# Side-chain swaps in a nanobody against methionine--tRNA ligase

Target, methionine--tRNA ligase (possibly a single domain): MEYVDFQTFSKIDLRVGKIIEAEDVPNSRKLIKVIVDLGPLGKRQILSGIKKWYRPEELVGKTVVVVANLKPKKMANLESQGMILMAEEKEGEKPVFIAPIEPVAPGSKIY

Starting nanobody: EVQLVESGGGLVQAGGSLRLSCVASGISLSGHWNAWYRQPPGNERDWVATILGDWTNYADSVKGRFTVSRDNAKNTLYLQMNSLEPEDTATYYCWDDKADIWGQGTLVTVSS

Predicted complex (target, then binder):
Amino acid sequence: MEYVDFQTFSKIDLRVGKIIEAEDVPNSRKLIKVIVDLGPLGKRQILSGIKKWYRPEELVGKTVVVVANLKPKKMANLESQGMILMAEEKEGEKPVFIAPIEPVAPGSKIY
Amino acid sequence: EVQLVESGGGLVQAGGSLRLSCVASGISLSGHWNAWYRQPPGNERDWVATILGDWTNYADSVKGRFTVSRDNAKNTLYLQMNSLEPEDTATYYCWDDKADIWGQGTLVTVSS
């Protein structure tokens, strides 16, 4: 693994978001579909492989960190328009959401 | 001074079309997130569309009817609005992420 310079890191657009809707993806063992409010950037549909550990109803209202400029990807006949960052202590264990320690508005930049 | 100026609003019958423009000065729009919002009379500002490069996204209420685009040579953001409905009546605003600024808005009135 090599070092990354600041210019390369700065290409990734990280934003604070708020999950405002969530539902299971039909016929998927892994995916939950969420709608994330990114403030002035608008709303995003994001598919996340967290179904094993989370139910949709517990996600609504969570503050999250989103990769806002990730190329859209088709998953389970739906479009995923970003990525929610997760932390895990060990591979295969429950992924945990990342959020600001103090409240900030949806769409706030992360650097 | 950085400024965004919307134009192209007006009165149109339901089913009609309008094209809104947002001209930027003092900043280049290229490589920026840009968005259109609208504020219906007596209501909060609602998200309409967002663009970055070739990527676009729309509120469900306007999908298939509205198209956001940008002409970098003219430093202008556009919103093509087709199949207009009375519920589309609002003041329309453009936004630029880098400058974190809004335009003054342009009024669209859709009559029945």

The target site comprised strand residues R15, G39 and L41 to R44, and loop residues D13, P40, A68 to P72, Q81 and K109. The nanobody, numbered sequentially and not by an antibody scheme, met it with all three CDRs. Two framework residues also took part: Y37 hydrogen-bonded to the backbone of target G39 and P40, and W47 lay against target G42 and K43.

All structures and binding outcomes here were computed, not measured. Each trial made swaps in the best nanobody so far, called the parent sequence, and was compared with it.

## Trial 1: L52I+D97W

With L52I+D97W, computed binding went down sharply, and no reliable complex was predicted. In the parent sequence, L52 in CDR2 only grazed target N69, while D97 in CDR3 formed a salt bridge with target R15 and sat near the like-charged target D13. Losing that bridge to a bulky, neutral ring was the likelier cause, though the swaps were not separated.

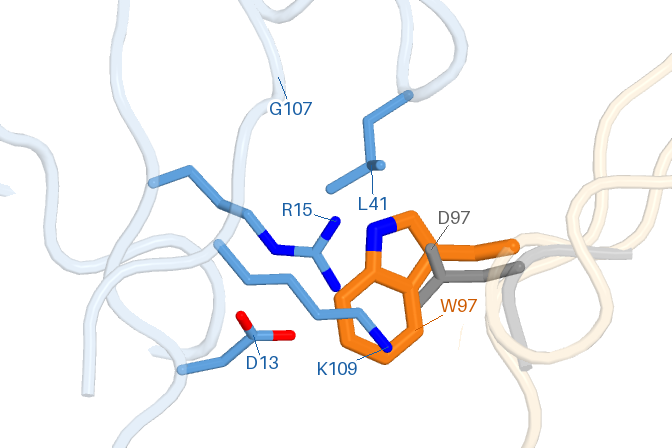
D97W overlaid on the parent pose near target D13, R15 and K109, with the old side chain gray, the new one orange and target residues blue. Each close-up shows one of several predicted models, with close polar atoms joined by dashes; a bond that most other predictions lack is treated as absent in the text.

## Trial 2: W33F+T50E

W33F+T50E came out far behind in the prediction, without a dependable binding mode. W33 in CDR1 had hydrogen-bonded to target D13 and touched target L41, R44, A68 and N69. T50 in CDR2 had rested against target L41 and hydrogen-bonded to its backbone. Phenylalanine has no hydrogen-bond donor in its side chain, and glutamate would put charge beside a leucine, so either could have been responsible.

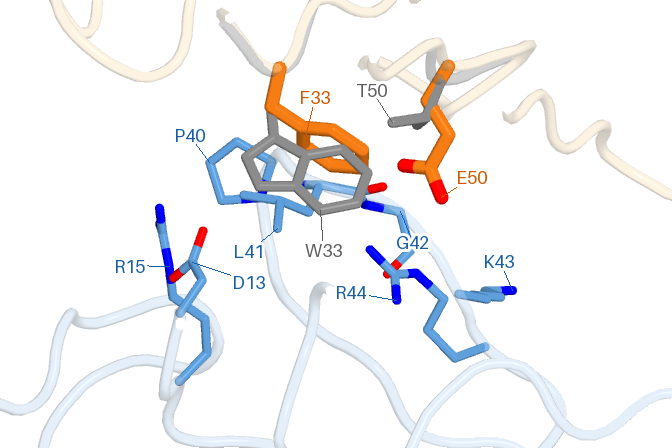
W33F+T50E overlaid on the parent pose, with target D13, L41 and R44.

## Trial 3: W33Y+T50N

W33Y+T50N also lowered computed binding greatly, leaving the placement uncertain. Both new side chains can donate hydrogen bonds, but their donors sit differently from those of tryptophan and threonine. The bonds to target D13 and L41 may therefore have needed a particular geometry.

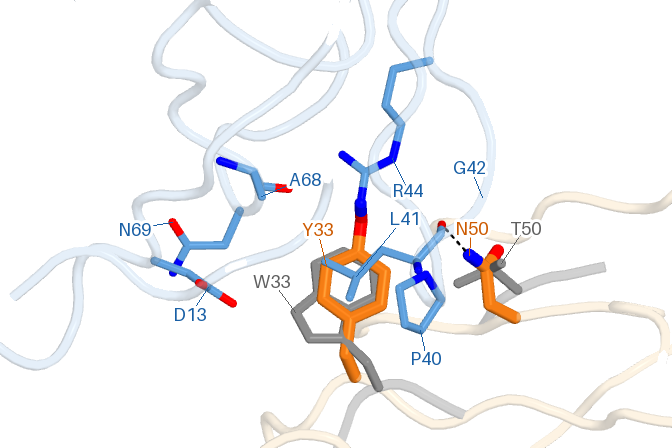
W33Y+T50N with target D13, L41 and N69.

## Trial 4: L52E+W95Y

Computed binding fell steeply for L52E+W95Y, and the nanobody could not be placed reliably. W95 in CDR3 had covered target P40 and L41, and tyrosine offered a smaller ring. Glutamate at binder position 52 may have been repelled by target D13.

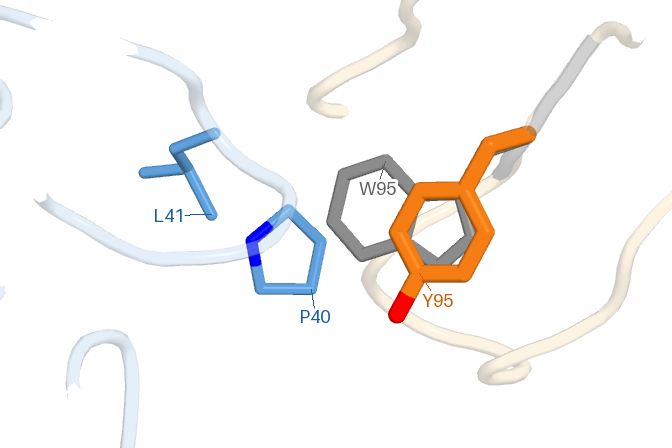
W95Y overlaid on the parent pose, with target P40 and L41.

## Trial 5: N57F+W95Y

N57F+W95Y came out ahead in the prediction and became the parent sequence. N57 in CDR2 had hydrogen-bonded to target Q81 and the backbone of target K43. F57 instead lay against target R44, P72 and Q81, whose flat groups and aliphatic carbons can suit an aromatic ring. Nearby, binder W55 left target R44 and gained target N69, L70 and K71.

Y95 kept contact with target P40 but not L41. Its tolerance here pointed to L52E as the likelier problem in trial 4.

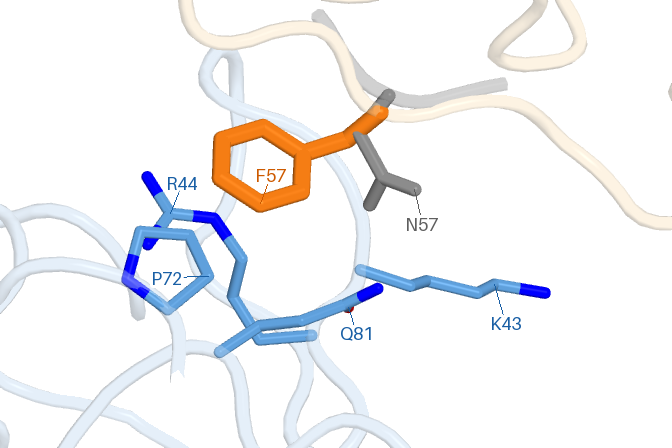
N57F with target K43, R44, P72 and Q81.

## Trial 6: T50A+D97F

T50A+D97F sent computed binding far down and gave no trustworthy complex. Alanine lacked the hydroxyl that T50 could offer the backbone of target L41. Phenylalanine could not replace the salt bridge to target R15 made by D97, which by now also touched target L41. Either polar loss might have sufficed.

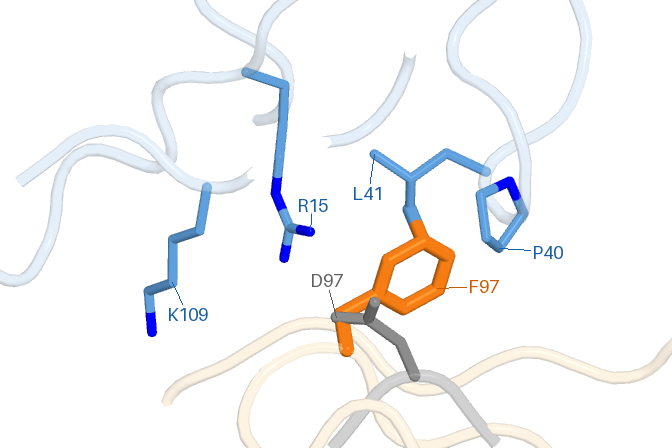
D97F with target R15, P40, L41 and K109.

## Trial 7: L52K+W55F

Computed binding went up with L52K+W55F, and both swaps were carried forward. Where leucine had hardly reached the target, K52 formed a salt bridge with target D13, consistent with the proposed repulsion of glutamate there. F55 in CDR2 kept target N69 and P72 but gave up L70 and K71. Binder W33 also lost target R44, and binder F57 lost target P72. The new charge pair plausibly outweighed these losses, but neither swap was tested alone.

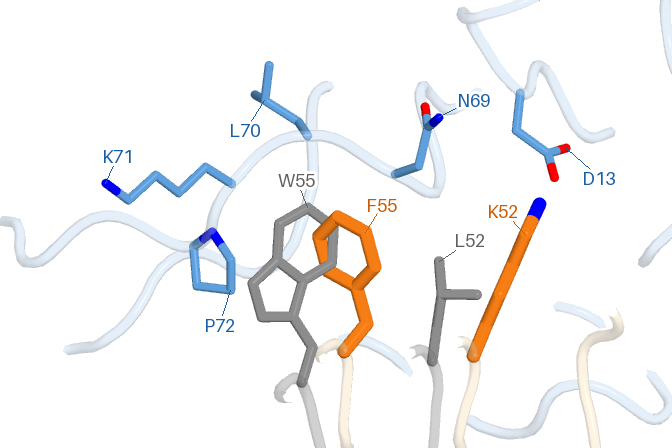
L52K+W55F with target D13, N69, L70, K71 and P72.

## Trial 8: F57W+D97W

F57W+D97W fell far behind the parent sequence in the prediction, with no settled pose. Tryptophan may have been too large for the place of F57 against target R44 and Q81. However, D97W again removed the bridge to target R15, so little could be concluded about position 57.

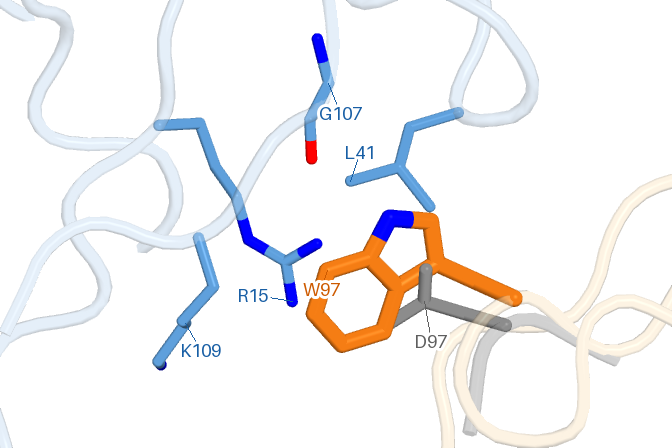
D97W overlaid on the parent pose, with target R15, L41 and K109.

## Trial 9: T50M+F57T

A large drop in computed binding followed T50M+F57T, and the complex was poorly defined. Methionine is hydrophobic like target L41, but cannot donate a side-chain hydrogen bond to its backbone. Threonine at binder position 57 was probably too short to cover target R44 and Q81.

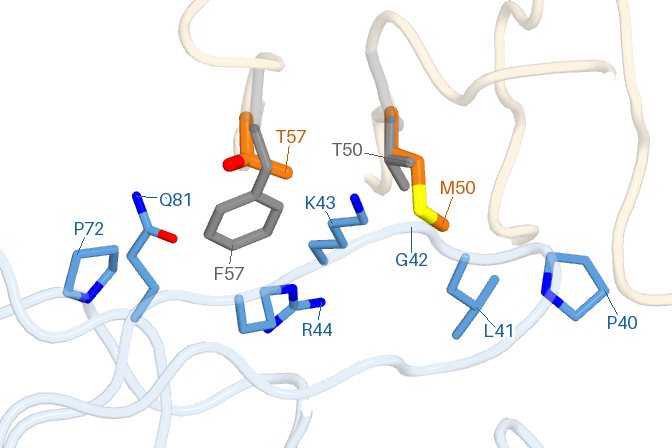
T50M+F57T overlaid on the parent pose, with target L41, R44 and Q81.

## Trial 10: Y95R+D97L

For Y95R+D97L, computed binding was much lower and no convincing pose emerged. Arginine replaced the ring on target P40 with a flexible cation, and leucine removed the partner of target R15. CDR3 thus became more positive near a target arginine, which may have repelled it.

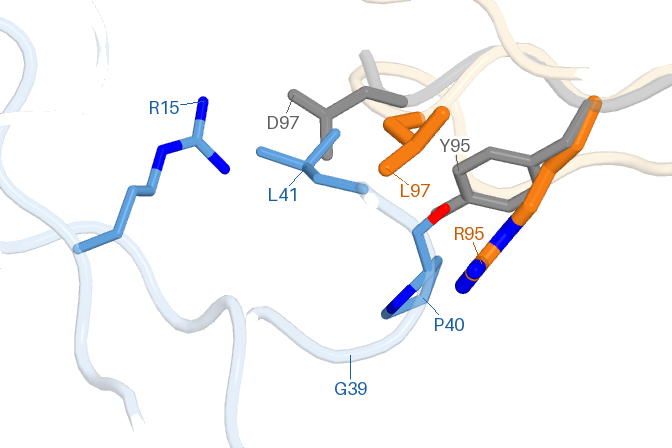
Y95R+D97L overlaid on the parent pose, with target R15, P40 and L41.

## Trial 11: W33Q+F55V

W33Q+F55V came out far behind in the prediction, its position on the target unresolved. Glutamine might still have hydrogen-bonded to target D13, but lacked the broad face that W33 laid on target L41 and A68. Valine likewise offered target N69 and P72 less surface than F55 had.

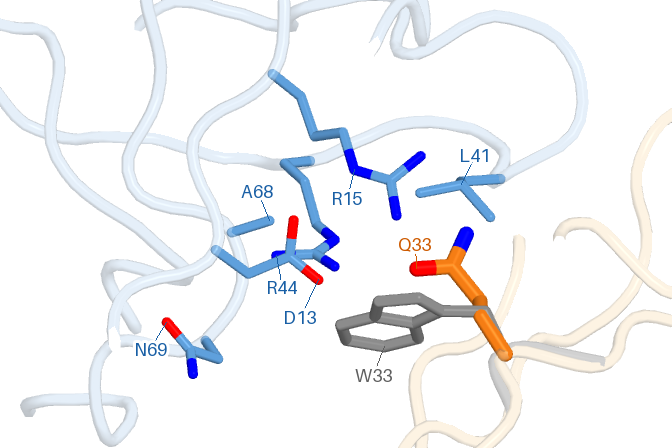
W33Q overlaid on the parent pose, with target D13, L41 and A68.

## Trial 12: F55Y+Y95W

Computed binding went down with F55Y+Y95W. Y55 kept target P72 but exchanged target N69 for K71. W95 reached target L41 as well as P40, and binder W33 regained target R44, while binder D97 lost target L41. The larger rings seemed to rearrange the interface without improving it, and the contacts did not single out a cause.

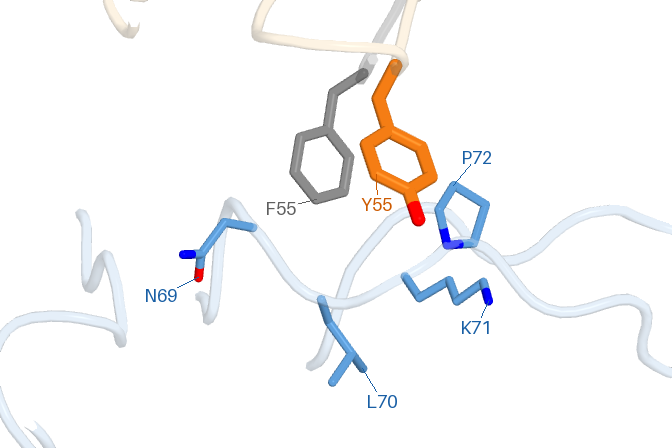
F55Y with target N69, L70, K71 and P72.

## Trial 13: F55M+F57A

F55M+F57A reduced computed binding by a wide margin. M55 left target N69 and P72 for R44 and Q81, the surface F57 had covered, and A57 only brushed target K43 and Q81. Binder W33 regained target R44, but this apparently did not offset losing both CDR2 rings and their hold on the target loop.

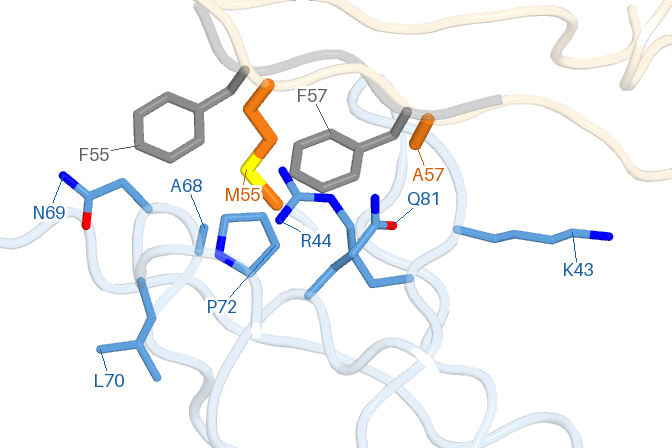
F55M+F57A with target K43, R44, N69, P72 and Q81.

## Trial 14: F55W+F57N

F55W+F57N, which restored both starting residues, was far behind in the prediction. N57 recovered its hydrogen bonds to target Q81 and the K43 backbone, and W55 lay on target R44 and P72 without N69. Binder K52, though unchanged, lost its salt bridge to target D13, suggesting that its reach depended on its CDR2 neighbours.

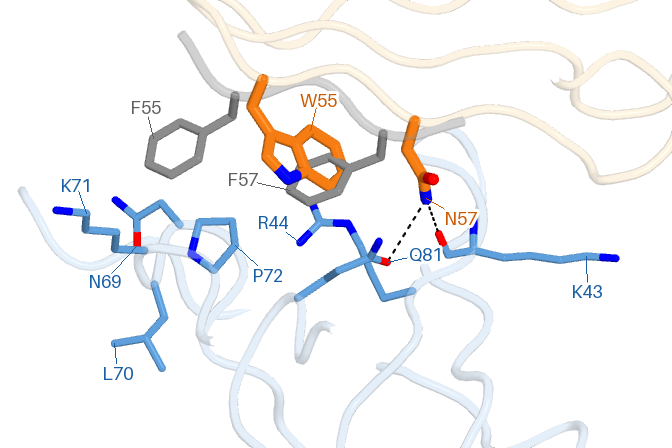
F55W+F57N with target K43, R44, N69, P72 and Q81.

## Trial 15: N34Q+G53D

N34Q+G53D raised computed binding and became the parent sequence. Neither position 34 in CDR1 nor position 53 in CDR2 had a persistent target contact before or after, so the contacts did not explain the gain. An effect on loop shape was possible but not shown.

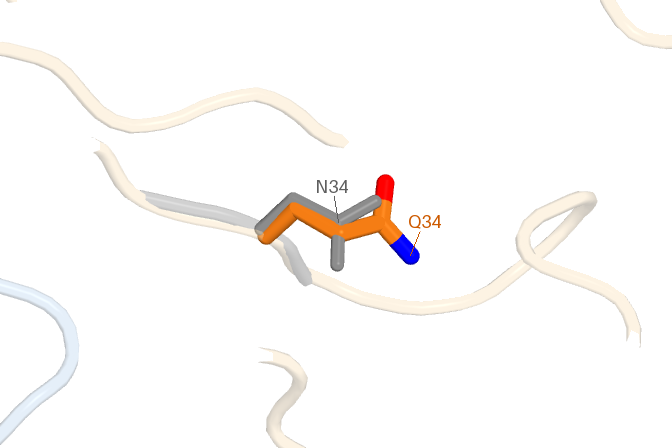
N34Q, with no target residue close enough to be drawn.

## Trial 16: A35K+T50Y

With A35K+T50Y, computed binding dropped heavily and no credible complex was obtained. A35 in CDR1 had made only marginal contact with target P40, and T50 had sat directly against target L41. Two much larger side chains probably crowded this stretch, and tyrosine was unlikely to preserve the backbone hydrogen bond.

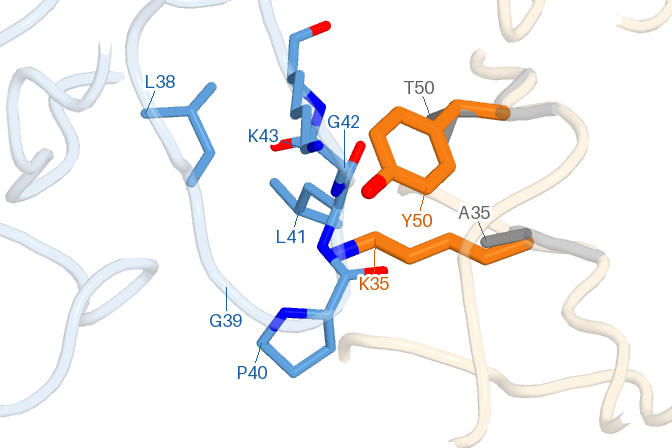
A35K+T50Y overlaid on the parent pose, with target G39, P40, L41 and G42.

## Trial 17: F57N+Y95W

F57N+Y95W, the reverse of trial 5, came out behind in the prediction. F57 had covered target R44, Q81 and, once more, P72, whereas N57 returned to its hydrogen bonds with target K43 and Q81. Binder F55 left target N69 and gained R44 and Q81, and binder W33 also picked up target R44. W95 again took target L41 as D97 lost it. The result supported F57 and Y95 as a pair without dividing the credit.

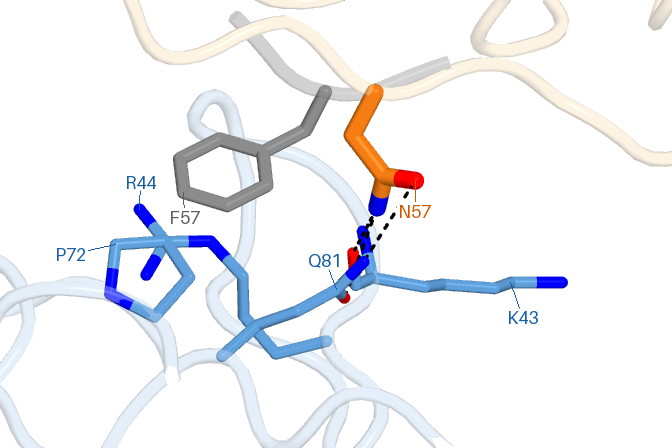
F57N with target K43, R44, P72 and Q81.

## Trial 18: Y95Q+D97G

Computed binding went far down for Y95Q+D97G, with no well-defined pose. Glutamine removed the ring from target P40. Glycine removed the side chain that met target R15 and L41, and may also have loosened CDR3.

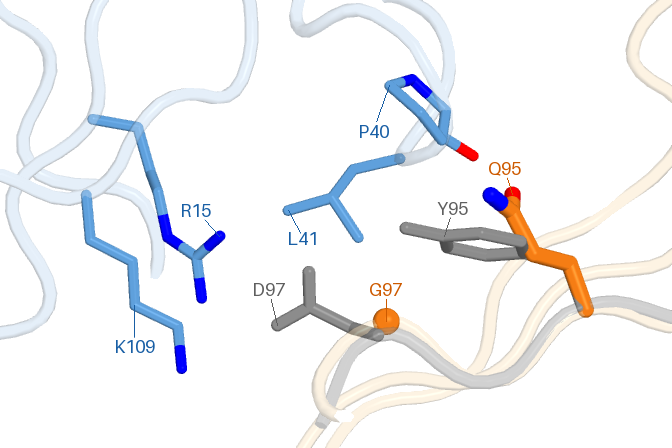
Y95Q+D97G overlaid on the parent pose, with target R15, P40 and L41.

## Final design and what the target favors

The best design, from trial 15, carried N34Q+L52K+G53D+W55F+N57F+W95Y. It was far ahead of the start in predicted binding, and its interface was modelled with confidence.

Final nanobody: EVQLVESGGGLVQAGGSLRLSCVASGISLSGHWQAWYRQPPGNERDWVATIKDDFTFYADSVKGRFTVSRDNAKNTLYLQMNSLEPEDTATYYCYDDKADIWGQGTLVTVSS

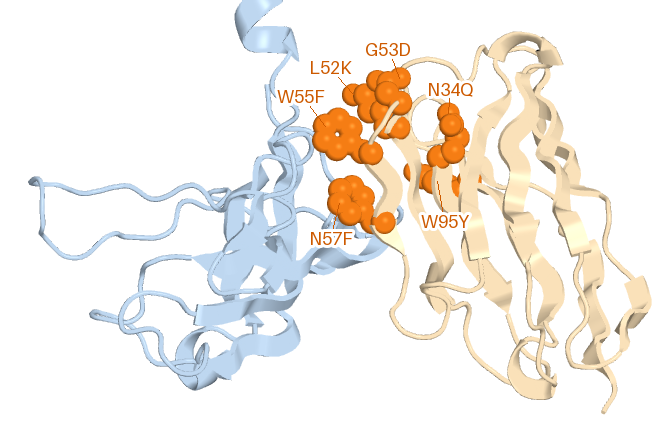
The final complex, with the target pale blue, the binder pale orange and side chains that differ from the start as orange spheres.

The predictions favored keeping three binder anchors: W33 to hydrogen-bond with target D13 and cover L41 and A68, the small hydroxyl-bearing T50 at the target L41 backbone, and acidic D97 opposite target R15. Every variant that replaced one was far behind, although each also carried a second swap. Framework Y37 and W47 held the target stretch from G39 to K43 but were never varied.

Around these, the predictions favored a positive side chain at binder position 52 facing target D13, and modest aromatic rings: F55 on target N69 and P72, F57 on target R44, P72 and Q81, and Y95 on target P40. Binder Q34 and D53 were favored together, for reasons unknown.

The predictions argued against negative charge at binder position 52, bulk at 35 and 50, and non-aromatic side chains at 55, 57 and 95. Larger rings at those three positions brought no predicted gain in the combinations tried, even where they reached more of the target.